# A nanobody against a MoaD/ThiS family protein

The target, a MoaD/ThiS family protein: MNQIIKVKIAASRQWKELEFKAGMRVKDVLETLRYHPASIALTSLNGTQSDENAELKDGDELIFVPSIGGG

The starting nanobody (both chains numbered sequentially, not by an antibody scheme): QVQLQESGGGSVQAGGSLKLSCAASGRFSRLLIIGWFRQAPGQDREFVATIDRGGGTAYADSVKGRFTISRDNAKNTGYLQMNSLKPEDTAVYYCAAVVARADDDGTRDLYWGQGTQVTVSS

Computed backbone of the complex, before any changes:
């Protein structure tokens, strides 16, 4: 059964949904979105600051703010 | 809706200090993460500092040791103390916040302020 992760990039007005798979980490989400982890200044995982190595759970919410860029 | 209002910007000489404030108002239950970003003319907006609700902080390398982020949860306000200012710190400084929406702790979202100008003259 496939579940989802909700993701928002700072400039976006809309949440994206990605398939959740067990063992998935924040860096896997960044790879799918074609962002290098070093380019991210703020990772919010369910409202708490986090990093690229944090393991995700089904239904987690991520907000990313790039280190440089609009938005 | 949530509004973020920056204040405390202005002009100072190099070596001077300023303290920025970011006050949140509107319909929300908690401020989760407060951050500061800045944008100089012709440049992309860049990260400066963040602080989470538990007091954990992060800083851009260019400001470490000179800037201190803090927060007052009772006032829903974040602060950025900027010391030893340099001309390259000249920018519009934007507050950003991740908040929990007012109806519970369910939906989280990111809001931005309108910015406050900091000008550092040599």
């Amino acid at each position: 059964m496939n579940q989802i992760i909700k993701v928002k990039i700072a400039a976006s007005r809309q949440w994206k949904e990605l398939e959740f798979k067990a063992g998935m980490r924040v860096k896997d989400v960044l790879e799918t979105l074609r962002y290098h982890p070093a380019s991210i200044a703020l990772t919010s995982l369910n409202g708490t600051q986090s990093d690229e190595n944090a393991e995700l759970k089904d239904g987690d919410e991520l907000i990313f703010v790039p280190s440089i860029g609009g938005g | 809706q949530v509004q973020l209002q920056e204040s405390g910007g202005g002009s100072v000489q190099a070596g001077g200090s300023l303290k920025l404030s970011c006050a949140a108002s509107g319909r929300f239950s908690r401020l989760l993460i407060i951050g500061w970003f800045r944008q100089a003319p012709g440049q992309d907006r860049e990260f400066v500092a963040t602080i989470d609700r538990g007091g954990g902080t992060a800083y851009a390398d260019s400001v470490k040791g000179r800037f201190t982020i803090s927060r007052d949860n009772a006032k829903n306000t974040g602060y950025l103390q900027m010391n030893s200012l340099k001309p390259e710190d000249t920018a519009v400084y934007y507050c950003a916040a991740v908040v929990a929406r007012a109806d519970d702790d369910g939906t989280r979202d990111l809001y931005w302020g309108q910015g406050t100008q900091v000008t550092v003259s040599s």

All structures and outcomes here were computed, not measured, with each design judged at its predicted interface.

## CDR3 and the neighbouring loops

We began with V98→H/G106→N, and the modelled interface deteriorated sharply. In CDR3, V98 had packed against target I63, while G106 only grazed target E61. The mutant had no reliable docking position. A larger, polar histidine may have suited that greasy contact poorly, but replacing glycine could also have strained the loop.

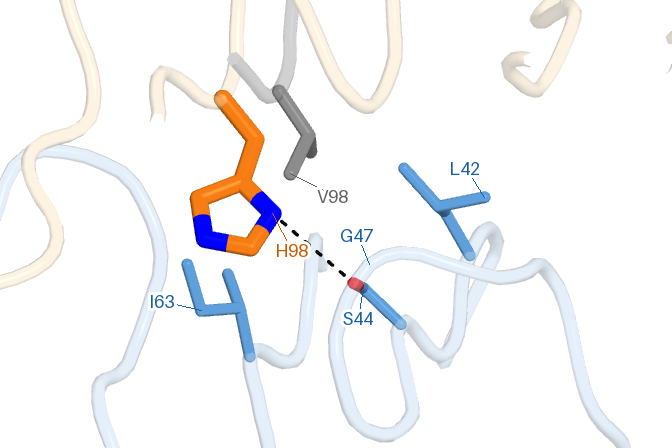
V98→H near target L42, S44, G47 and I63, with the old side chain gray, the new one orange and target residues blue. Dashes in these pictures mark polar contacts in a single prediction; a bond that most other predictions lack is treated as absent in the text.

Next came D109→I, also in CDR3, a large predicted loss. The aspartate had formed a salt bridge with target K8, which isoleucine could not replace, and the model no longer placed the nanobody with confidence. Since nothing else had changed, the charge pair probably mattered.

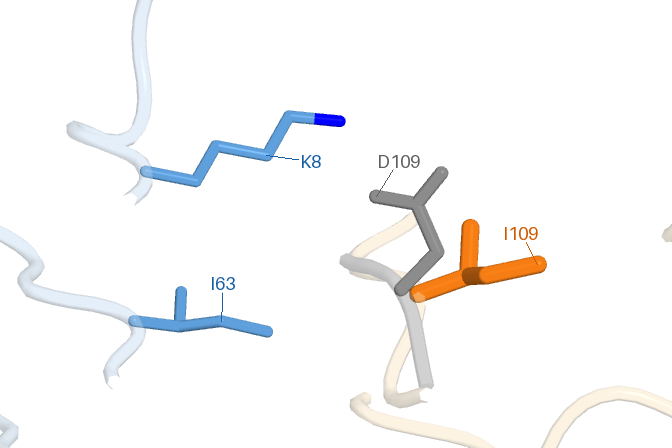
D109→I, laid onto the earlier design's pose, beside target K8 and I63.

With I33→T/G106→S, predicted binding was greatly reduced. I33, in CDR1, had lain across target L42, S44, G47, T48 and Q49. No convincing complex emerged. Smaller, more polar threonine would plausibly have covered that patch less well, although this mutant, too, had given up the glycine at 106.

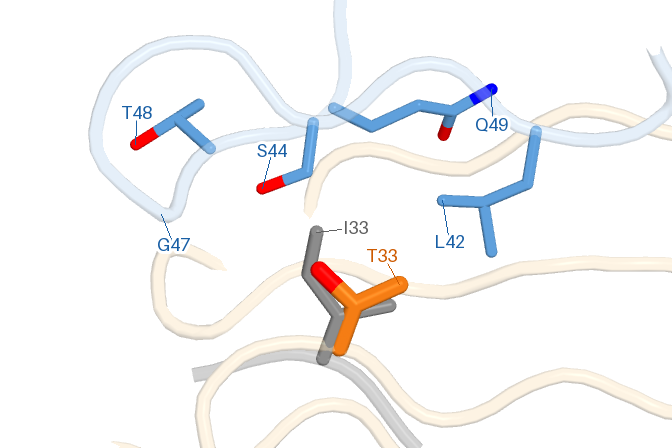
I33→T against target L42, S44, G47, T48 and Q49.

The mutant G56→S/R108→H improved the modelled interface. In CDR3, R108 had made a salt bridge to target E61, packed against target N46 and hydrogen-bonded to its backbone. Histidine instead hydrogen-bonded to E61 and packed against N46, G47, E61 and I63. In CDR2, G56's backbone hydrogen bond to target Q49 gave way to a light touch from serine. The ring's broader packing was the likelier benefit, though neither mutation was tested alone. Both entered the running best.

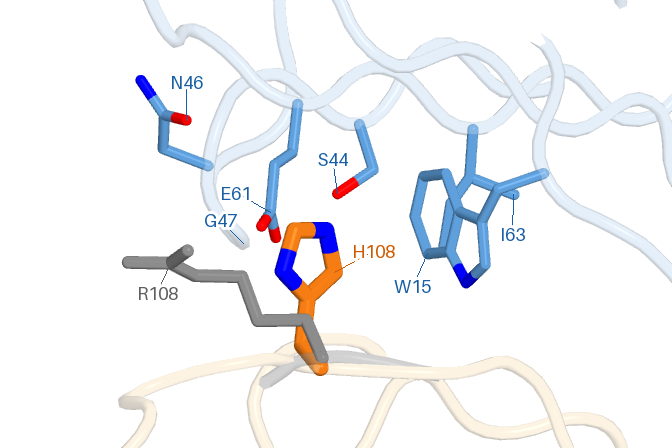
R108→H among target W15, S44, N46, G47, E61 and I63.

## Around target Q49 and K8

D52→K/T107→S left the nanobody far less likely to bind, by the model. D52, in CDR2, had rested against target Q49, whereas T107, in CDR3, had scarcely reached target E61. The mutant's placement was uncertain. I suspected the longer side chain and reversed charge at 52, but could not exclude the serine.

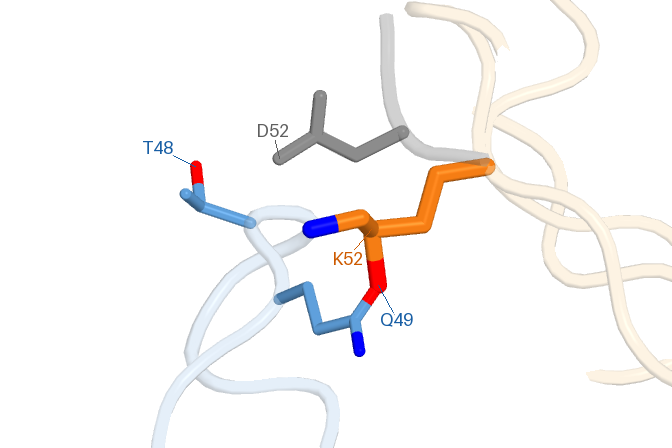
D52→K beside target T48 and Q49.

For I33→R/D52→S, the predicted loss was again large. Both original residues had touched target Q49, and I33 had also covered target L42, S44 and T48. The model found no dependable arrangement. Burying a long, charged arginine there would probably have been costly, and serine might have weakened the neighbouring contact.

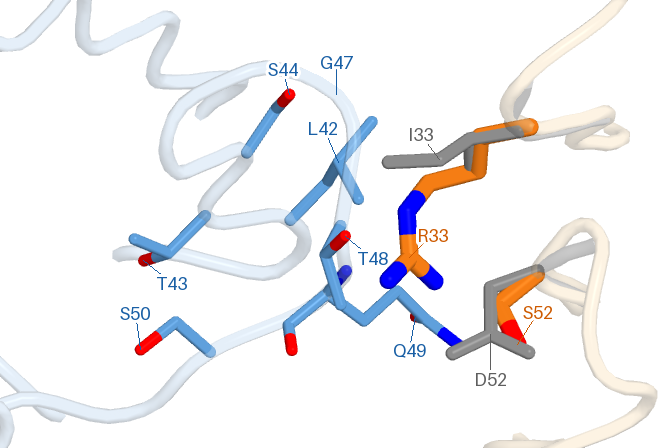
I33→R/D52→S, laid onto the earlier design's pose, with target L42, T43, S44, G47, T48, Q49 and S50.

I51→L/D109→Y reduced predicted binding. Position 51, in CDR2, made no lasting target contact with either side chain. Y109 merely brushed target K8 and I63, and the salt bridge was gone. The nanobody's D52 gained a hydrogen bond to the backbone of target Q49, apparently not enough to compensate. Tyrosine, like isoleucine, lacked the negative charge that K8 seemed to favor.

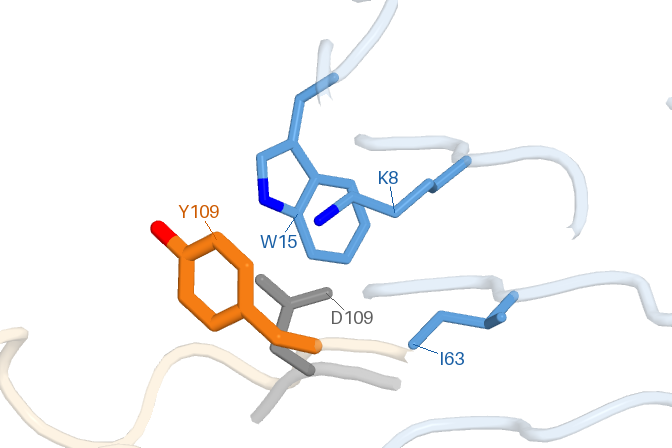
D109→Y near target K8, W15 and I63.

After S56→N, predicted binding was essentially unchanged. Serine and asparagine each only skimmed target Q49, so the longer polar side chain seemed to find nothing new. The running best kept its serine.

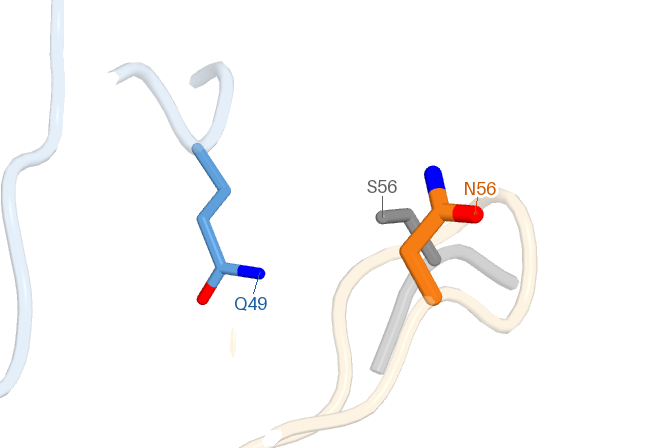
S56→N next to target Q49.

## The hydrophobic strand face and its borders

The modelled interface deteriorated badly with L110→K. This CDR3 leucine had packed on target A10, I63 and V65, all nonpolar, and with lysine the complex could not be confidently modelled. The likely reason was the cost of taking a charge out of water and setting it against hydrocarbon.

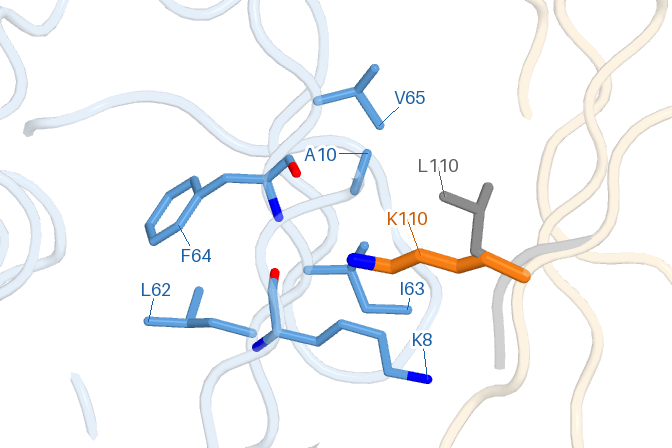
L110→K, laid onto the earlier design's pose, with target K8, A10, L62, I63, F64 and V65.

T107→R/L110→N was a heavy predicted loss as well. T107 had only a marginal contact with target E61, while L110 had covered the nonpolar patch. No trustworthy pose remained, so there was no evidence that arginine reached the glutamate. The result fitted a need for a hydrophobic residue at 110, though arginine may have contributed.

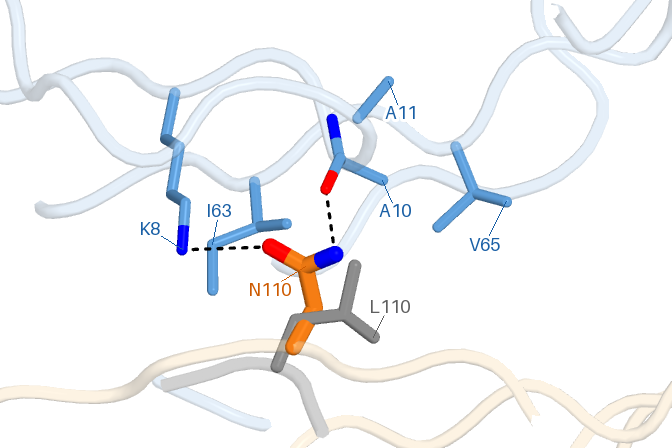
L110→N near target K8, A10, A11, I63 and V65.

Back in CDR2, T50→P/D52→M cut predicted binding steeply. T50 had packed on target L42 and hydrogen-bonded to target Q49, which D52 also touched. The mutant did not settle into a credible complex. Proline removed the hydroxyl and could have distorted the nanobody's strand, while methionine removed the carboxylate; either might have been responsible.

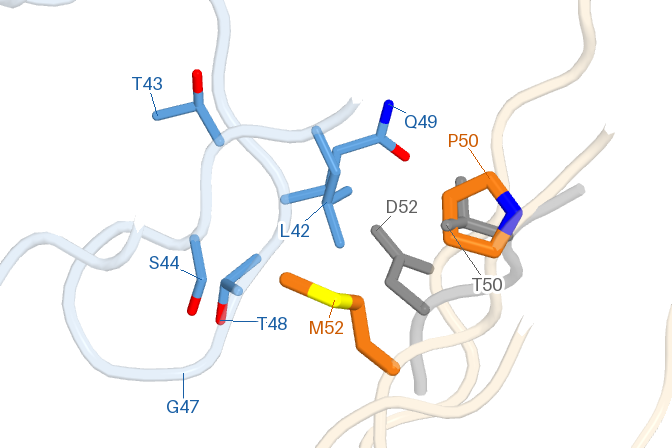
T50→P/D52→M facing target L42, T43, S44, G47, T48 and Q49.

The CDR3 pair V98→Y/H108→N was much less likely to bind, by the model. V98 had sat against target S44 and I63, and H108 had spanned target N46, G47, E61 and I63. The docking became unreliable. Tyrosine, like histidine before it, may have been too bulky at 98, and asparagine offered less packing surface than the ring at 108.

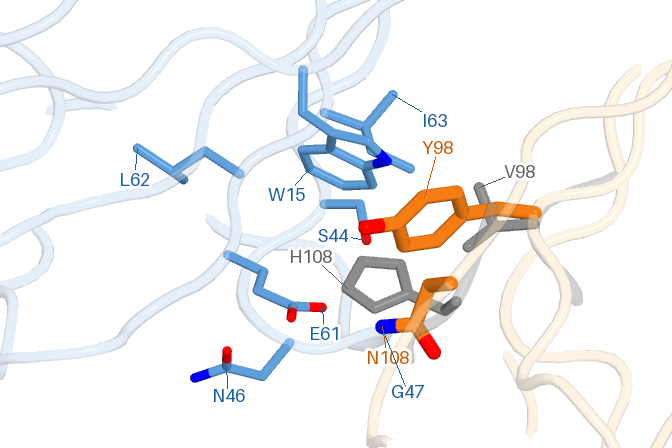
V98→Y/H108→N, laid onto the earlier design's pose, with target W15, S44, N46, G47, E61, L62 and I63.

## The target loop from G47 to Q49, and nearby backbone

L32→I/T107→N brought a large predicted loss. L32, in CDR1, had packed on target G47, and T107 had hardly met target E61. The model could not position this mutant with any certainty, and those modest contacts did not explain why. Every mutant that changed T107 had fared badly, but always alongside another mutation.

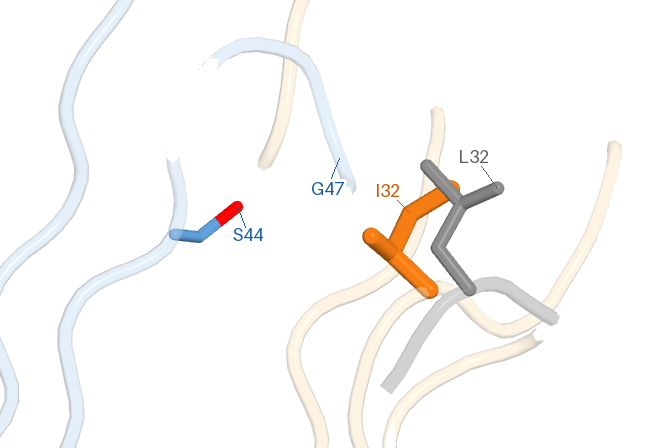
L32→I near target S44 and G47.

With D52→L alone, the modelled interface deteriorated severely. Aspartate had packed against target Q49, and the leucine mutant had no well-defined pose. The two side chains have similar shapes, so this isolated change suggested that the site needed aspartate's polarity or charge.

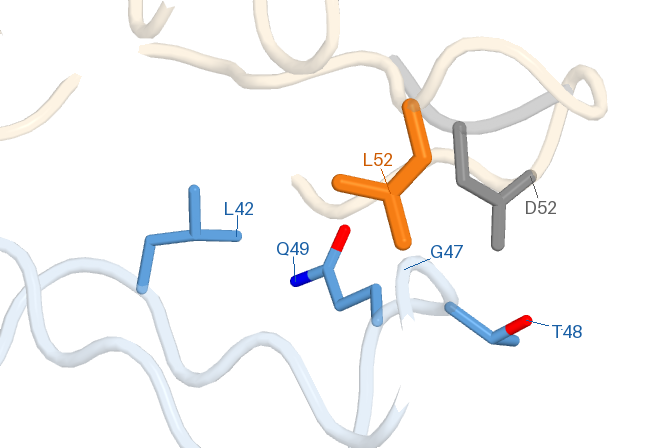
D52→L with target L42, G47, T48 and Q49.

S56→F made no appreciable difference to predicted binding. Despite its size, phenylalanine touched target Q49 as lightly as serine had. Together with the asparagine result, this suggested a tolerant position at the rim, and serine stayed.

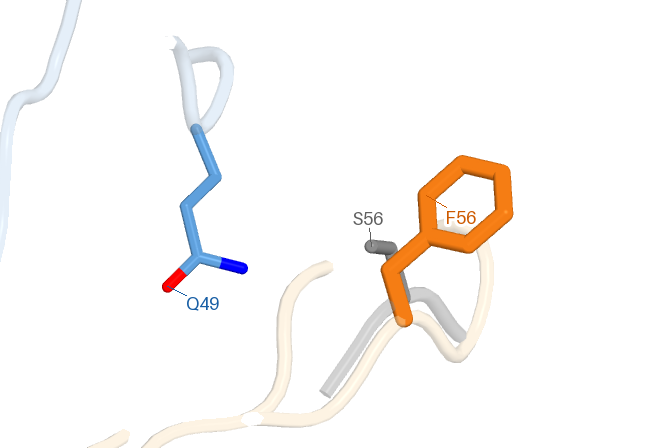
S56→F beside target Q49.

A58→K, in CDR2, was a predicted gain. Alanine had made no consistent contact with the target, whereas lysine hydrogen-bonded to the backbone of target A41. Its length presumably brought the amino group within reach of a carbonyl oxygen, so the charge needed no acidic partner. K58 joined the running best.

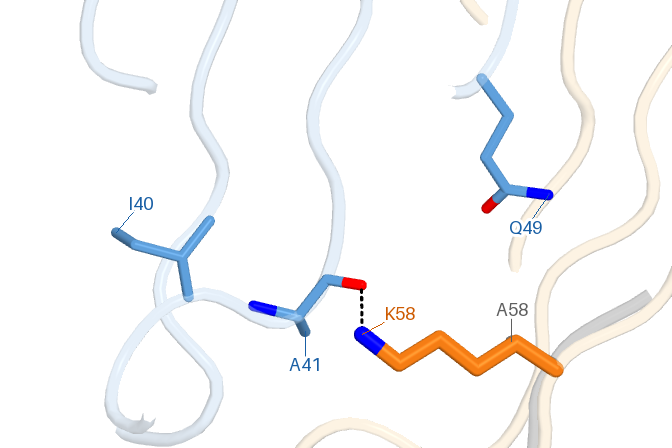
A58→K near target I40, A41 and Q49.

With L32→N/T57→I, predicted binding was greatly improved. N32 kept leucine's packing on target G47 and added a hydrogen bond to its backbone, which a glycine leaves accessible. In CDR2, T57 had made no stable contact, and I57 just brushed target Q49.

Elsewhere in the nanobody, new hydrogen bonds ran from D52 to the backbone of target Q49, from S56 to Q49, and from K58 to the backbone of target I40, while H108 lost its packing on target I63. The loops may have seated better together, but the credit could not be divided between the mutations. Both were carried into the running best.

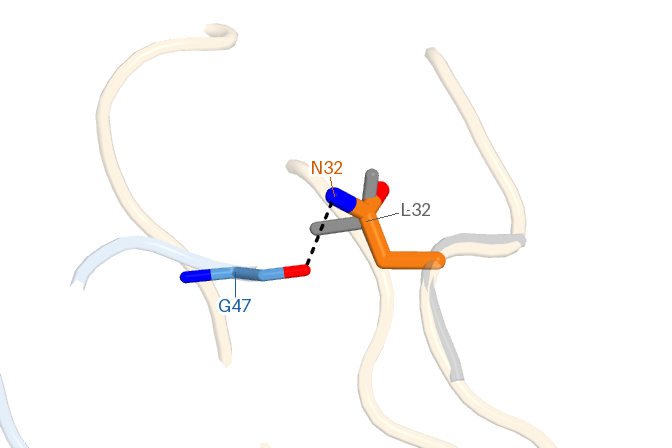
L32→N against target G47.

The modelled interface deteriorated with D52→S/H108→F. Serine lost aspartate's hydrogen bond to the backbone of target Q49 and barely reached that residue. Phenylalanine still packed on target N46 and G47, but lost histidine's packing and hydrogen bonds with target E61. The nanobody's S56 also lost its hydrogen bonds to Q49, and I33 its contact with target T48. Polar contacts had thinned at both sites, so neither mutation could take all the blame.

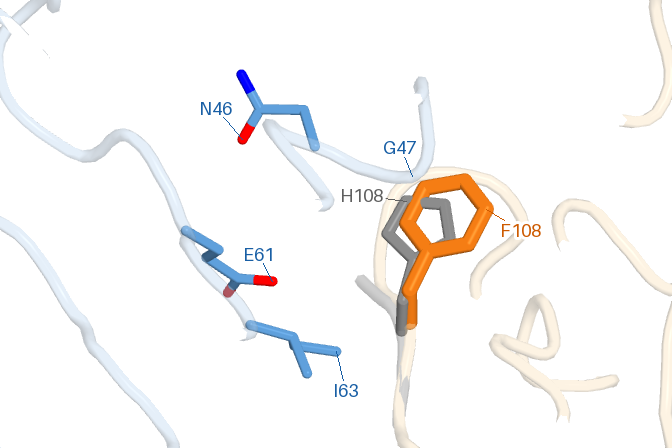
H108→F among target N46, G47, E61 and I63.

## The whole interface

The best design overall carried L32→N/G56→S/T57→I/A58→K/R108→H. Its predicted binding was far better than that of the starting nanobody, and its interface was modelled with confidence.

Its sequence: QVQLQESGGGSVQAGGSLKLSCAASGRFSRLNIIGWFRQAPGQDREFVATIDRGGSIKYADSVKGRFTISRDNAKNTGYLQMNSLKPEDTAVYYCAAVVARADDDGTHDLYWGQGTQVTVSS

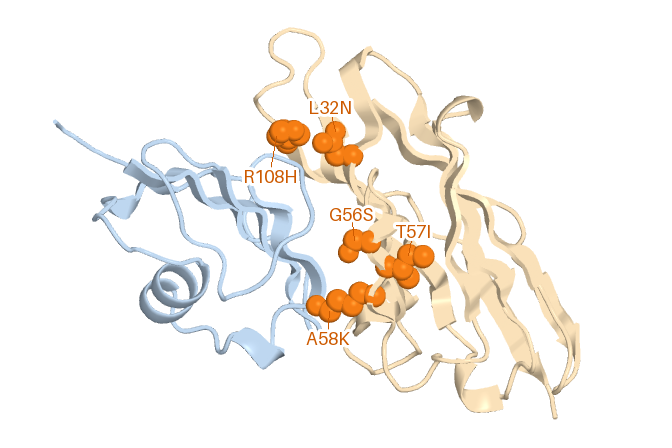
The final complex, with the target pale blue, the nanobody pale orange and the side chains that differ from the start as orange spheres.

So what did this target want? The predictions favored a compact hydrophobic centre: the nanobody's L110 over target A10, I63 and V65, its I33 across target L42, S44 and G47 to Q49, and its small V98 against target S44. The framework contributed too, though it was never varied. Its F37 and W112 packed on target V65, and its R45 and F47 made backbone hydrogen bonds with target G69 and S67, respectively.

Around that centre, the predictions favored well-placed polar groups. These were an acid at 109 for target K8, a hydrogen-bonding ring at 108 for target E61, and T50 and D52 for target Q49. The target's backbone offered further partners: I40 and A41 for a long donor at 58, and G47 for asparagine at 32, whose gain came together with I57. Position 56 tolerated quite different side chains when tested, before it gained its hydrogen bonds.

The predictions argued most directly against a positive charge at 110 and against hydrophobic replacements for D52 or D109. Less certainly, because the mutations came in pairs, they disfavored polar residues at 33, bulk at 98, proline at 50 and changes to G106 or T107.